The starting design was a nanobody of 120 residues, modelled with all three of its complementarity-determining regions (CDRs) against a largely helical surface of a DUF4123 domain-containing protein from Gilliamella. All structures and binding outcomes described here were computed, and none was measured in an experiment.

Target sequence: MTTPKTSLPQFSITENIPESINGELGHRHEDEPVYCYAIVDCAHFDACFYKMFIKNPNITSYPLLADTPYSKSSEAGPLLVKIEPDREENQDIINEILFAQEEKPSVLWFWSKLPFLVLKKYLKELLFAENQDGKKYFLRFYDPRCFIDMLEIFKADNNIDRYLKKIECWAYYLDSQYYYINKDS

Starting nanobody sequence: QVQLVESGGGLVQAGGSLRLSCAASGFTFRGGPVAWFRRAPGKEREFVAYIVVFAGYTEYTDSVKGRFTISRDHAKNTVSLQMNSLRPEDTAVYYCAKAVYFKPNEYDYWGQGTRVTVSA

Backbone model:
């Protein structure tokens, strides 16, 4: 059986975000805060899903395709969301994300000391790759079905790996299970 | 059994108000949109408004903006449509609909409808 750090955790819907990560990182980072984030793949859902984030002034979110050649596809693109579970006004939107990941392989969670504005830039860069012939590709690295393989590829690139080392933990829900990838694993 | 039941329809004079209600049985209004549609005599069913139940986000078709308000009541597991400044062209059978989740352009459950008649 896989251990809790690399296997499916047990928790309620309102505590699907791993309590040990939230509690451990949150309480132990008083001098350097650790923030919770999610990348939500809006391609799986109706446009009202995207709009409920973008039109909500209480939710910090950013469509990662914005200011790219693919900006017109933002309603069906990866959406970066800052997760603030201690704020009451955020509970309903967090519940929507939790239900979304149960319906489709659509959510990649992560924790980092990096602030939202810095993460926007780095994550946007991960969306695009170039092959040996100079042809550019859009990478769905945030897709839970291929994230493990994409992460291994990113770790082999020293320019990308230095940013990945700023991510304390990744998590995703797939096949009715959570998977965790800690910084030190 | 999942069922949606509309209520609150009736006859009203132009300029008047009605409040429609949609109650769910066999499930709670969990994630995703609940919508109102209407079908006028001889016309195809058209979208009126939706609410994303948890988030409270709403959208309306242009012809009803400012006159209709969709709202939710979590305690009663209901969604309501407050219709003010009614016009004869609002005459229709109004249907409540719910998607299983945020399925694109699909609503899986429909009520039987409630009739609204607006007289000149």
């Amino acid at each position: 059986m896989t251990t809790p750090k690399t296997s499916l955790p047990q928790f309620s819907i309102t505590e699907n975000i791993p309590e040990s990560i939230n509690g451990e990182l949150g309480h132990r980072h008083e001098d350097e805060p650790v923030y919770c984030y999610a990348i939500v793949d809006c391609a799986h859902f109706d446009a009202c899903f995207y709009k409920m984030f973008i039109k909500n002034p209480n939710i910090t979110s950013y469509p990662l395709l914005a200011d790219t050649p693919y900006s017109k596809s933002s309603e069906a693109g990866p959406l970066l969301v800052k997760i603030e579970p201690d704020r009451e006004e955020n509970q309903d939107i967090i519940n929507e994300i939790l239900f979304a990941q149960e319906e489709k392989p659509s959510v990649l969670w992560f924790w980092s000391k990096l602030p939202f504005l810095v993460l926007k830039k780095y994550l946007k860069e991960l969306l695009f790759a170039e092959n040996q012939d100079g042809k550019k590709y859009f990478l769905r690295f945030y897709d839970p079905r291929c994230f493990i393989d994409m992460l291994e590829i990113f770790k082999a690139d020293n320019n990308i790996d230095r940013y990945l080392k700023k991510i304390e933990c990744w998590a995703y829900y797939l096949d009715s299970q959570y998977y965790y990838i800690n910084k030190d694993s | 059994q999942v069922q949606l039941v509309e209520s609150g329809g009736g006859l009203v004079q132009a300029g008047g108000s009605l409040r429609l209600s949609c109650a769910a049985s066999g499930f709670t209004f969990r994630g995703g949109p609940v919508a109102w549609f209407r079908r006028a005599p001889g016309k195809e069913r058209e979208f009126v408004a939706y609410i994303v139940v948890f988030a409270g986000y709403t959208e309306y078709t242009d012809s009803v903006k400012g006159r209709f308000t969709i709202s939710r009541d979590h305690a009663k597991n209901t969604v309501s449509l407050q219709m003010n400044s009614l016009r004869p062209e609002d005459t229709a059978v109004y249907y409540c609909a719910k998607a299983v989740y945020f399925k694109p352009n699909e609503y899986d459950y429909w009520g039987q409808g409630t009739r609204v008649t607006v007289s000149a």

Residues are numbered sequentially along each chain, without an antibody numbering scheme. One target helix presented Cys48, Phe49, Lys51, Met52 and Lys55, with Phe45 and Asp46 in the adjoining loop, while another helical stretch ran from Asp92 to Glu103. The binder's Pro33, Tyr50, Val52 and Tyr57 lay against the first helix, and its Arg30 and Phe54 against the second. In CDR3, Tyr101 and Phe102 each reached both parts of the site, and Pro104 and Asn105 met the target's Asp46.

The first candidate carried leucine in place of Phe54, and the result was an improvement in predicted binding. At this CDR2 position, phenylalanine had rested on the target's Asn95, Glu96 and Phe99, whereas leucine kept only Glu96 and Phe99. No new contact accounted for the gain, although a smaller hydrophobic side chain may have fitted more easily against the helix. This candidate became the parent sequence, the best design so far and the basis for further substitutions.

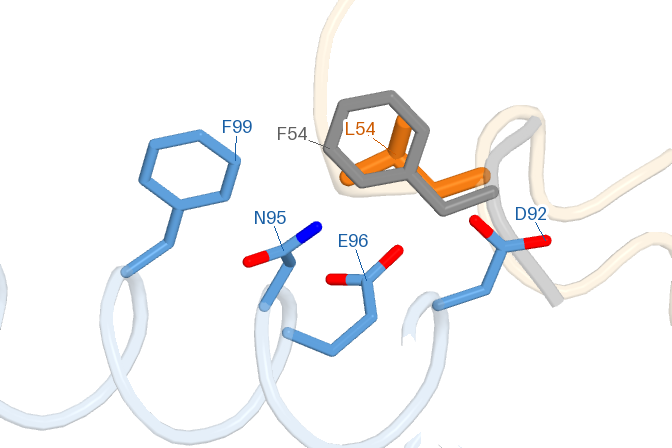
Leucine (orange) in place of the binder's Phe54 (gray), with target residues Asp92, Asn95, Glu96 and Phe99 in blue. These views use one predicted model apiece and draw its polar contacts as dashes; the discussion ignores those that don't recur across predictions.

Introducing leucine in place of Tyr57, also in CDR2, left the predicted affinity essentially unchanged. Like tyrosine, leucine lay against the target's Lys51, Met52 and Lys55, and a salt bridge appeared between binder Glu59 and target Lys55. Methionine and the hydrocarbon stems of lysines offer a nonpolar surface, which apparently did not require an aromatic partner. The parent sequence kept its tyrosine.

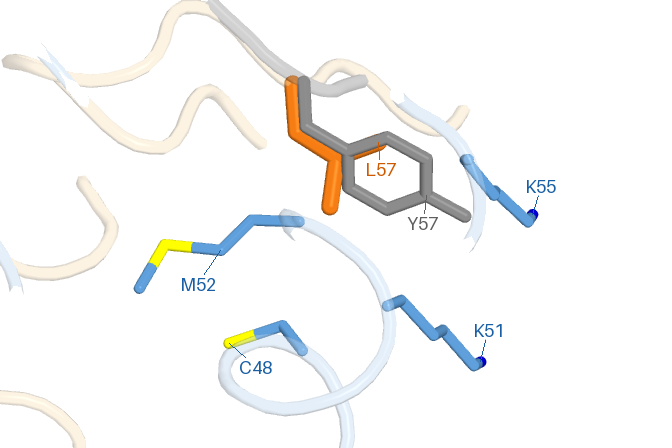
Leucine in place of the binder's Tyr57, with target residues Cys48, Lys51, Met52 and Lys55.

The binder bearing isoleucine in place of Tyr57 was predicted to engage the target about as tightly as the parent sequence did. The branched side chain retained target Met52 and Lys55 but exchanged Lys51 for Asn56. Nearby, binder Val52 settled against target Met52, and the backbone of binder Thr58 formed a hydrogen bond to target Lys55. These adjustments brought no net advantage, and the substitution was not kept.

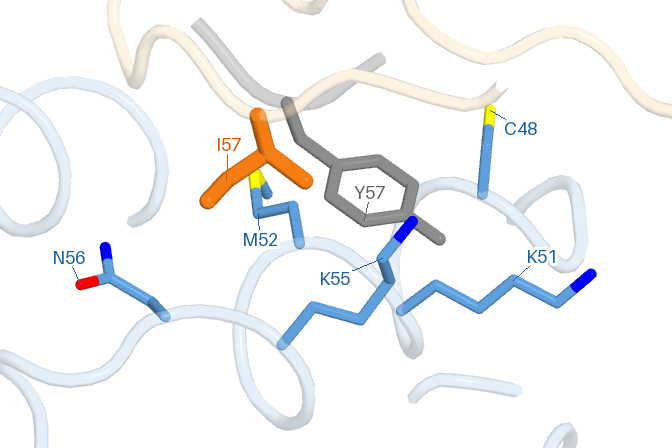
Isoleucine in place of the binder's Tyr57, with target residues Cys48, Lys51, Met52, Lys55 and Asn56.

With lysine in place of Asn105 in CDR3, the complex was predicted to form about as readily as before. Both residues made a hydrogen bond to the target's Asp46 through the binder's backbone, which probably explains why the side chain mattered little. Lysine formed no salt bridge with the aspartate despite their opposite charges, and the parent sequence stood.

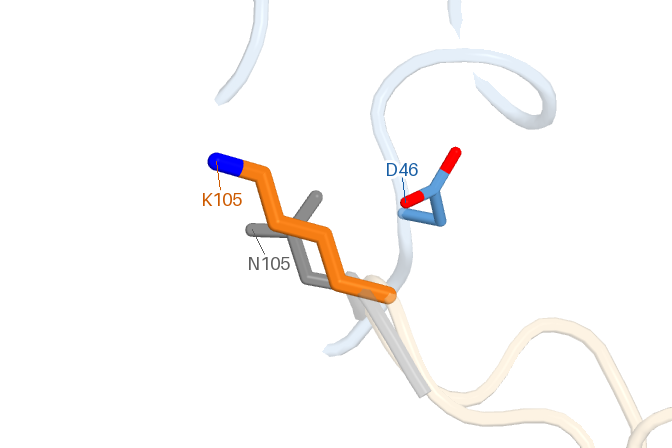
Lysine in place of the binder's Asn105, with target residue Asp46.

Methionine in place of Tyr57 gave no appreciable shift in predicted binding. Its flexible side chain preserved the contacts with target Lys51, Met52 and Lys55 and also reached Cys48. Like leucine and isoleucine, it seemed an adequate nonpolar substitute in this parent sequence, but the added contact conferred no benefit and tyrosine remained.

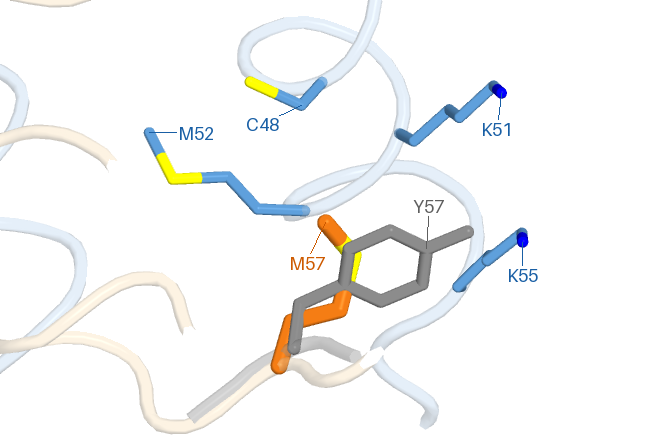
Methionine in place of the binder's Tyr57, with target residues Cys48, Lys51, Met52 and Lys55.

Introducing aspartate in place of Tyr57 greatly decreased the predicted affinity. The candidate could not be placed reliably on the target, so its contacts were unknown, and it was discarded. An acid might have seemed a natural partner for the target's Lys51 and Lys55, but every residue tolerated here had offered substantial nonpolar surface. A short carboxylate, costly to withdraw from water, probably could not cover target Met52 and the lysine stems.

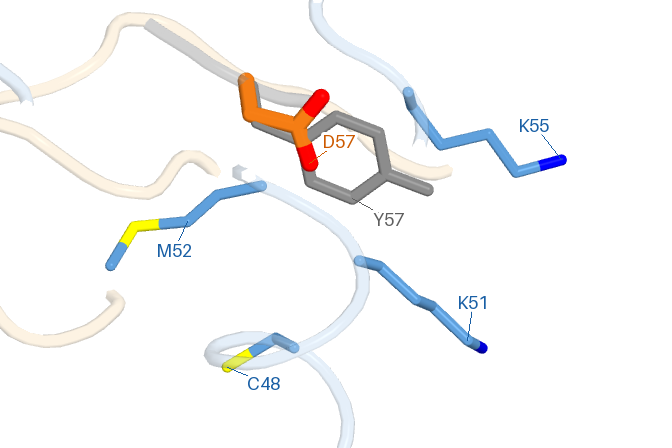
Aspartate in place of the binder's Tyr57, overlaid on the parent pose, with target residues Cys48, Lys51, Met52 and Lys55.

The binder bearing tyrosine in place of Leu54 was predicted to engage the target less tightly than the parent sequence did. Tyrosine added target Asn95 to leucine's contacts with Glu96 and Phe99. Target Glu96 also gained hydrogen bonds to the binder's backbone at positions 54 and 55 and a contact with binder Val52, while binder Pro104 parted from target Phe45. A richer set of contacts thus did not make a better design. Since phenylalanine had also fared worse than leucine, a large ring here may have disturbed the seating of the binder. Leucine was retained.

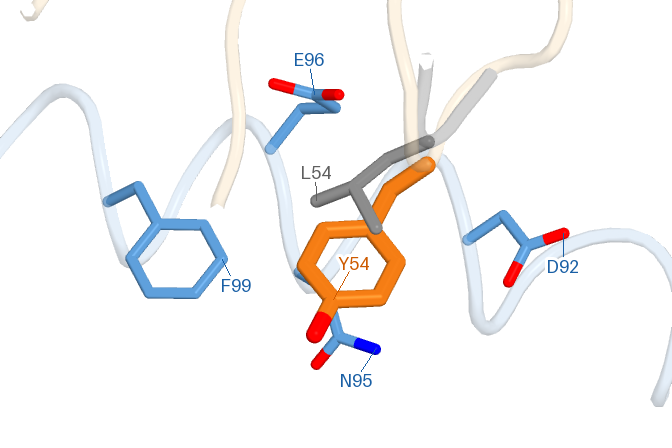
Tyrosine in place of the binder's Leu54, with target residues Asp92, Asn95, Glu96 and Phe99.

With asparagine in place of Val52 in CDR2, the complex was predicted to form far less readily, and no dependable bound arrangement emerged. Valine had only grazed the target's Met52 and Glu96 in the parent sequence, so its direct contacts did not explain so large a loss. A polar amide may have been poorly accommodated there, or valine may have helped to shape the loop. The substitution was dropped.

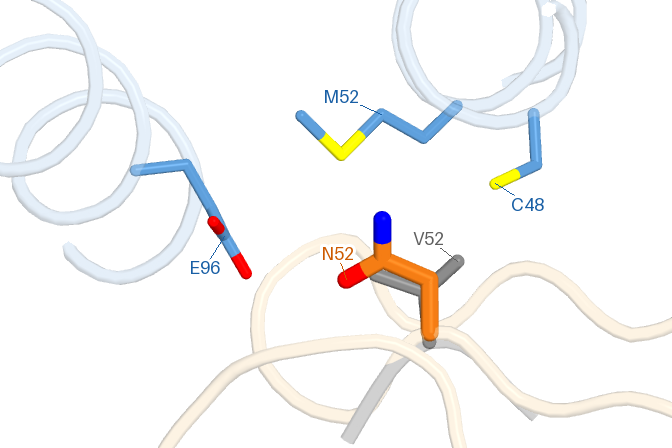
Asparagine in place of the binder's Val52, overlaid on the parent pose, with target residues Cys48, Met52 and Glu96.

Valine in place of Leu54 produced no clear shift in predicted binding. The shorter side chain still met the target's Glu96 but gave up Phe99, suggesting that this contact was dispensable at position 54. Compact aliphatic residues appeared to suit the position better than aromatic ones, and the parent sequence continued with leucine.

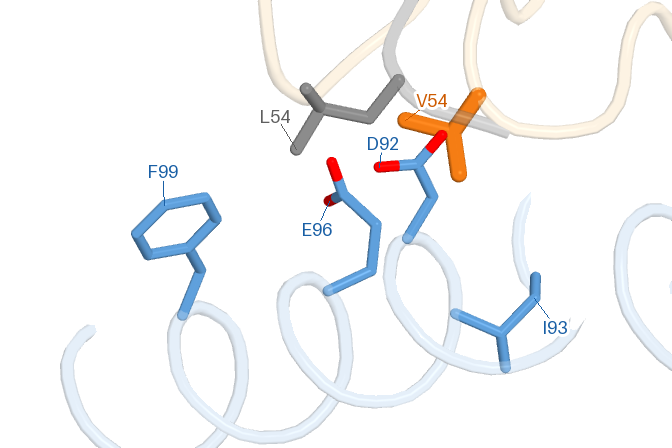
Valine in place of the binder's Leu54, with target residues Asp92, Ile93, Glu96 and Phe99.

Introducing leucine in place of Tyr101 in CDR3 sharply decreased the predicted affinity. Tyrosine had lain among the target's Phe45, Phe99, Ala100 and Glu103, forming hydrogen bonds to the Glu96 side chain and to the backbone of Glu96 and Ala100. The leucine candidate had no well-defined position on the target and was set aside. Leucine lacks both the flat ring and the hydroxyl group, so it may have occupied space without supplying the interactions that compensated for tyrosine's bulk.

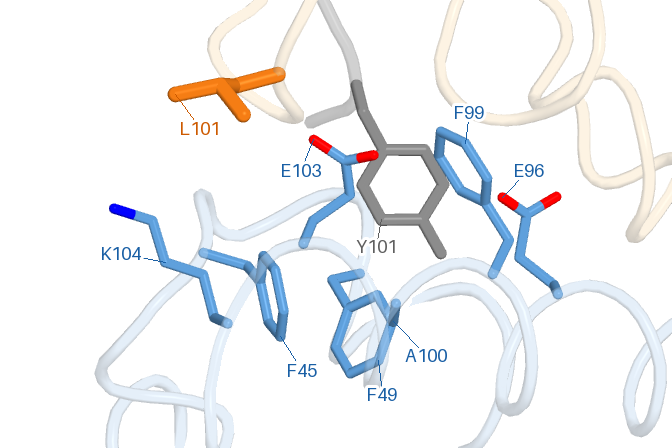
Leucine in place of the binder's Tyr101, with target residues including Phe45, Glu96, Phe99, Ala100 and Glu103.

The binder bearing glycine in place of Tyr101 was predicted to engage the target more tightly than the parent sequence did. Glycine surrendered the tyrosine's interactions and merely brushed target Glu103. However, new hydrogen bonds joined the backbone of binder Leu54 and Ala55 to target Glu96, and the backbone of binder Phe102 to target Glu103. Removing the side chain plausibly gave the loops the room or flexibility to meet these glutamates, which leucine would not have provided. This candidate became the parent sequence, carrying both Leu54 and Gly101.

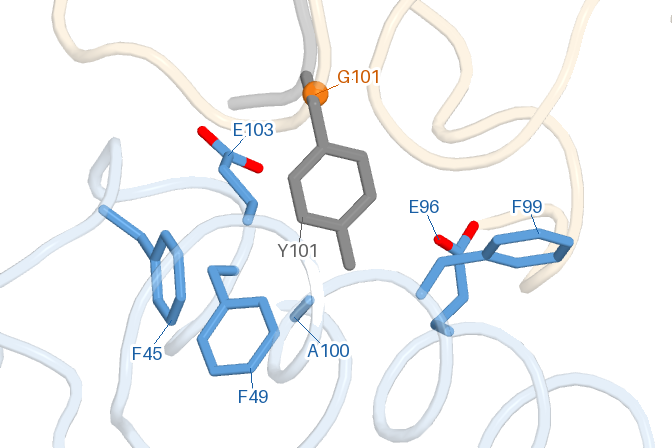
Glycine in place of the binder's Tyr101, with target residues Phe45, Phe49, Glu96, Phe99, Ala100 and Glu103.

With tryptophan in place of Val53 in CDR2, the complex was predicted to form more readily. Neither residue made more than glancing contact with the target's Glu96, but the binder's Ala55 now rested on target Ile93. The benefit was therefore probably indirect, with the large ring adjusting how CDR2 lay against the helix. Trp53 joined Leu54 and Gly101 in the parent sequence.

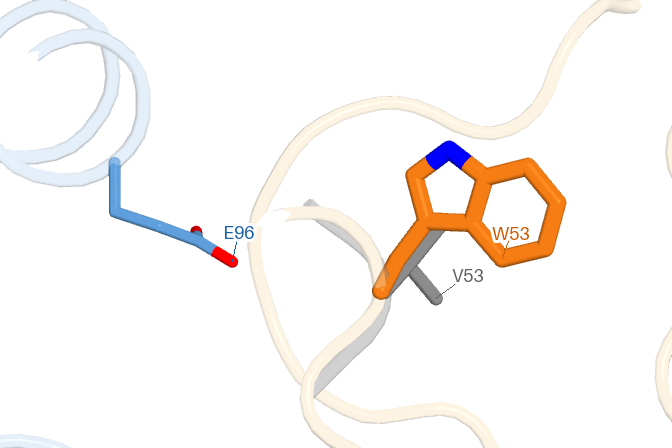
Tryptophan in place of the binder's Val53, with target residue Glu96.

Aspartate in place of Phe102 in CDR3 brought a steep decline in predicted binding. Phenylalanine had nestled among the target's Phe45, Cys48, Phe49, Met52 and Glu96, while its backbone formed hydrogen bonds to the backbone of target Asp46 and to Glu103. No trustworthy model of the bound candidate was obtained. Exchanging the ring for a small charged group in this mostly hydrophobic pocket probably removed a central anchor, and phenylalanine was kept.

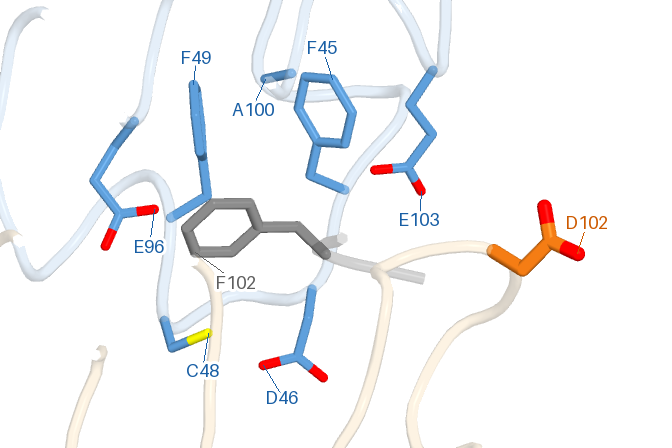
Aspartate in place of the binder's Phe102, overlaid on the parent pose, with target residues including Phe45, Asp46, Cys48, Phe49 and Glu96.

Introducing glutamate in place of Val52 decreased the predicted affinity, and the binder shifted on the target. Valine had contacted target Cys48 and Glu96, whereas glutamate contacted Cys48 and Met52. Target Glu96 gained a salt bridge with binder Arg30 and traded its hydrogen bond to the backbone of binder Gly32 for one to Gly31. Binder Leu54 moved from target Asn95 to Met52, and binder Tyr50 lost target Cys48. Repulsion from target Glu96 may have driven the movement. Together with the asparagine result, this suggested a preference for a small nonpolar residue, and valine stayed.

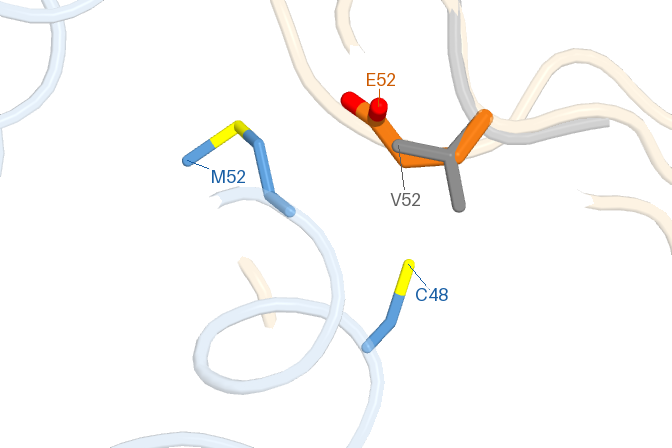
Glutamate in place of the binder's Val52, with the parent overlaid on the candidate's pose beside target residues Cys48 and Met52.

The binder bearing leucine in place of Gly31 in CDR1 was predicted to engage the target far less tightly than the parent sequence did, and its placement was left uncertain. Glycine had only skimmed the target's Glu96 and Phe99, so lost contacts offered little explanation. There may have been no room for a side chain so near the helix, or the loop may have needed a backbone conformation that glycine adopts most easily. The parent sequence was unchanged.

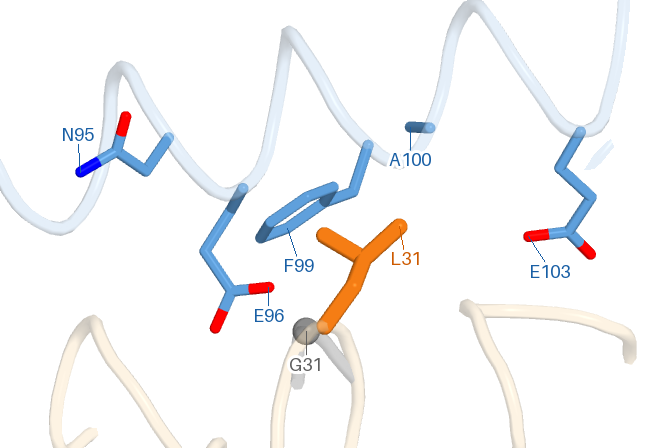
Leucine in place of the binder's Gly31, overlaid on the parent pose, with target residues Asn95, Glu96, Phe99, Ala100 and Glu103.

With methionine in place of Tyr57, now in a parent sequence containing Trp53 and Gly101, the complex was predicted to form less readily. Methionine kept target Lys51 and Met52 and added Cys48, but this time it lost Lys55. Binder Glu59 formed a salt bridge with that lysine, while binder Val52 lost its contact with target Cys48. The intervening substitutions had perhaps seated CDR2 differently, making a previously neutral exchange costly. Tyrosine was retained.

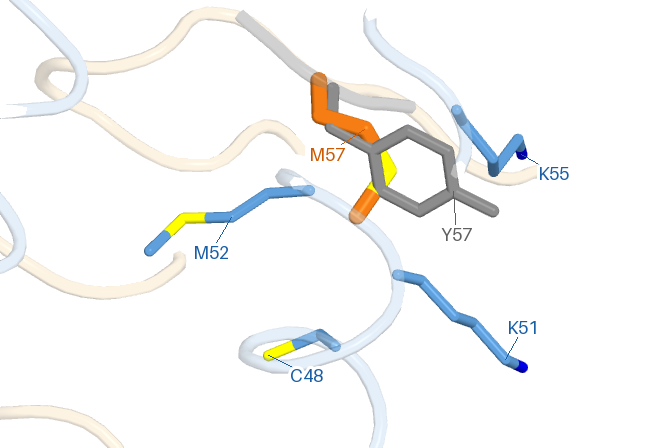
Methionine in place of the binder's Tyr57, beside target residues Cys48, Lys51, Met52 and Lys55.

The best design overall carried tryptophan in place of Val53, leucine in place of Phe54 and glycine in place of Tyr101. Its predicted binding was far better than that of the starting design, and its interface was modelled with confidence.

Final nanobody sequence: QVQLVESGGGLVQAGGSLRLSCAASGFTFRGGPVAWFRRAPGKEREFVAYIVWLAGYTEYTDSVKGRFTISRDHAKNTVSLQMNSLRPEDTAVYYCAKAVGFKPNEYDYWGQGTRVTVSA

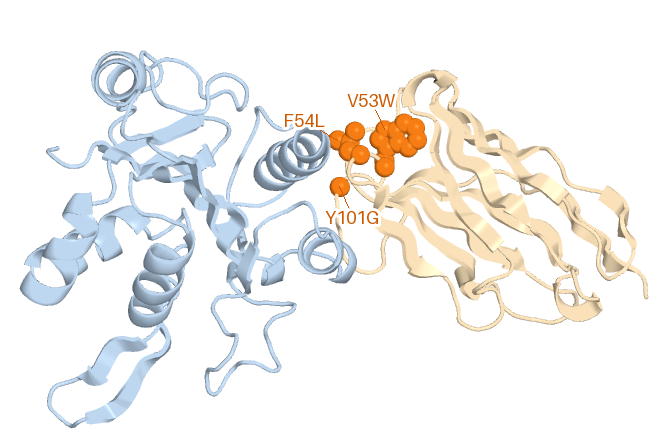
The whole final complex, with the target in pale blue, the binder in pale orange and the side chains that differ from the starting design as orange spheres.

Taken together, the predictions favored a hydrophobic anchor surrounded by backbone hydrogen bonds. The binder's Phe102 supplied the anchor, its ring set among the target's Phe45, Cys48, Phe49 and Met52. The binder's backbone met target Glu96 at Gly32, Leu54 and Ala55, target Glu103 at Phe102, and target Asp46 at Phe102 and Asn105. Salt bridges from binder Arg30, Glu59 and framework Arg72 to target Glu102, Lys51 and Asp92, respectively, also appeared in the final model, although their contributions were not tested.

Among the binder residues examined, the predictions favored glycine at positions 31 and 101, valine at 52, tryptophan at 53 and a compact aliphatic side chain at 54. Position 57 called for ample nonpolar surface, with tyrosine preferred to methionine in the final design, whereas position 105 accepted either asparagine or lysine. The choices predicted to weaken binding were aspartate at 57 or 102, a polar or acidic residue at 52, an aromatic ring at 54, and leucine at 31 or 101.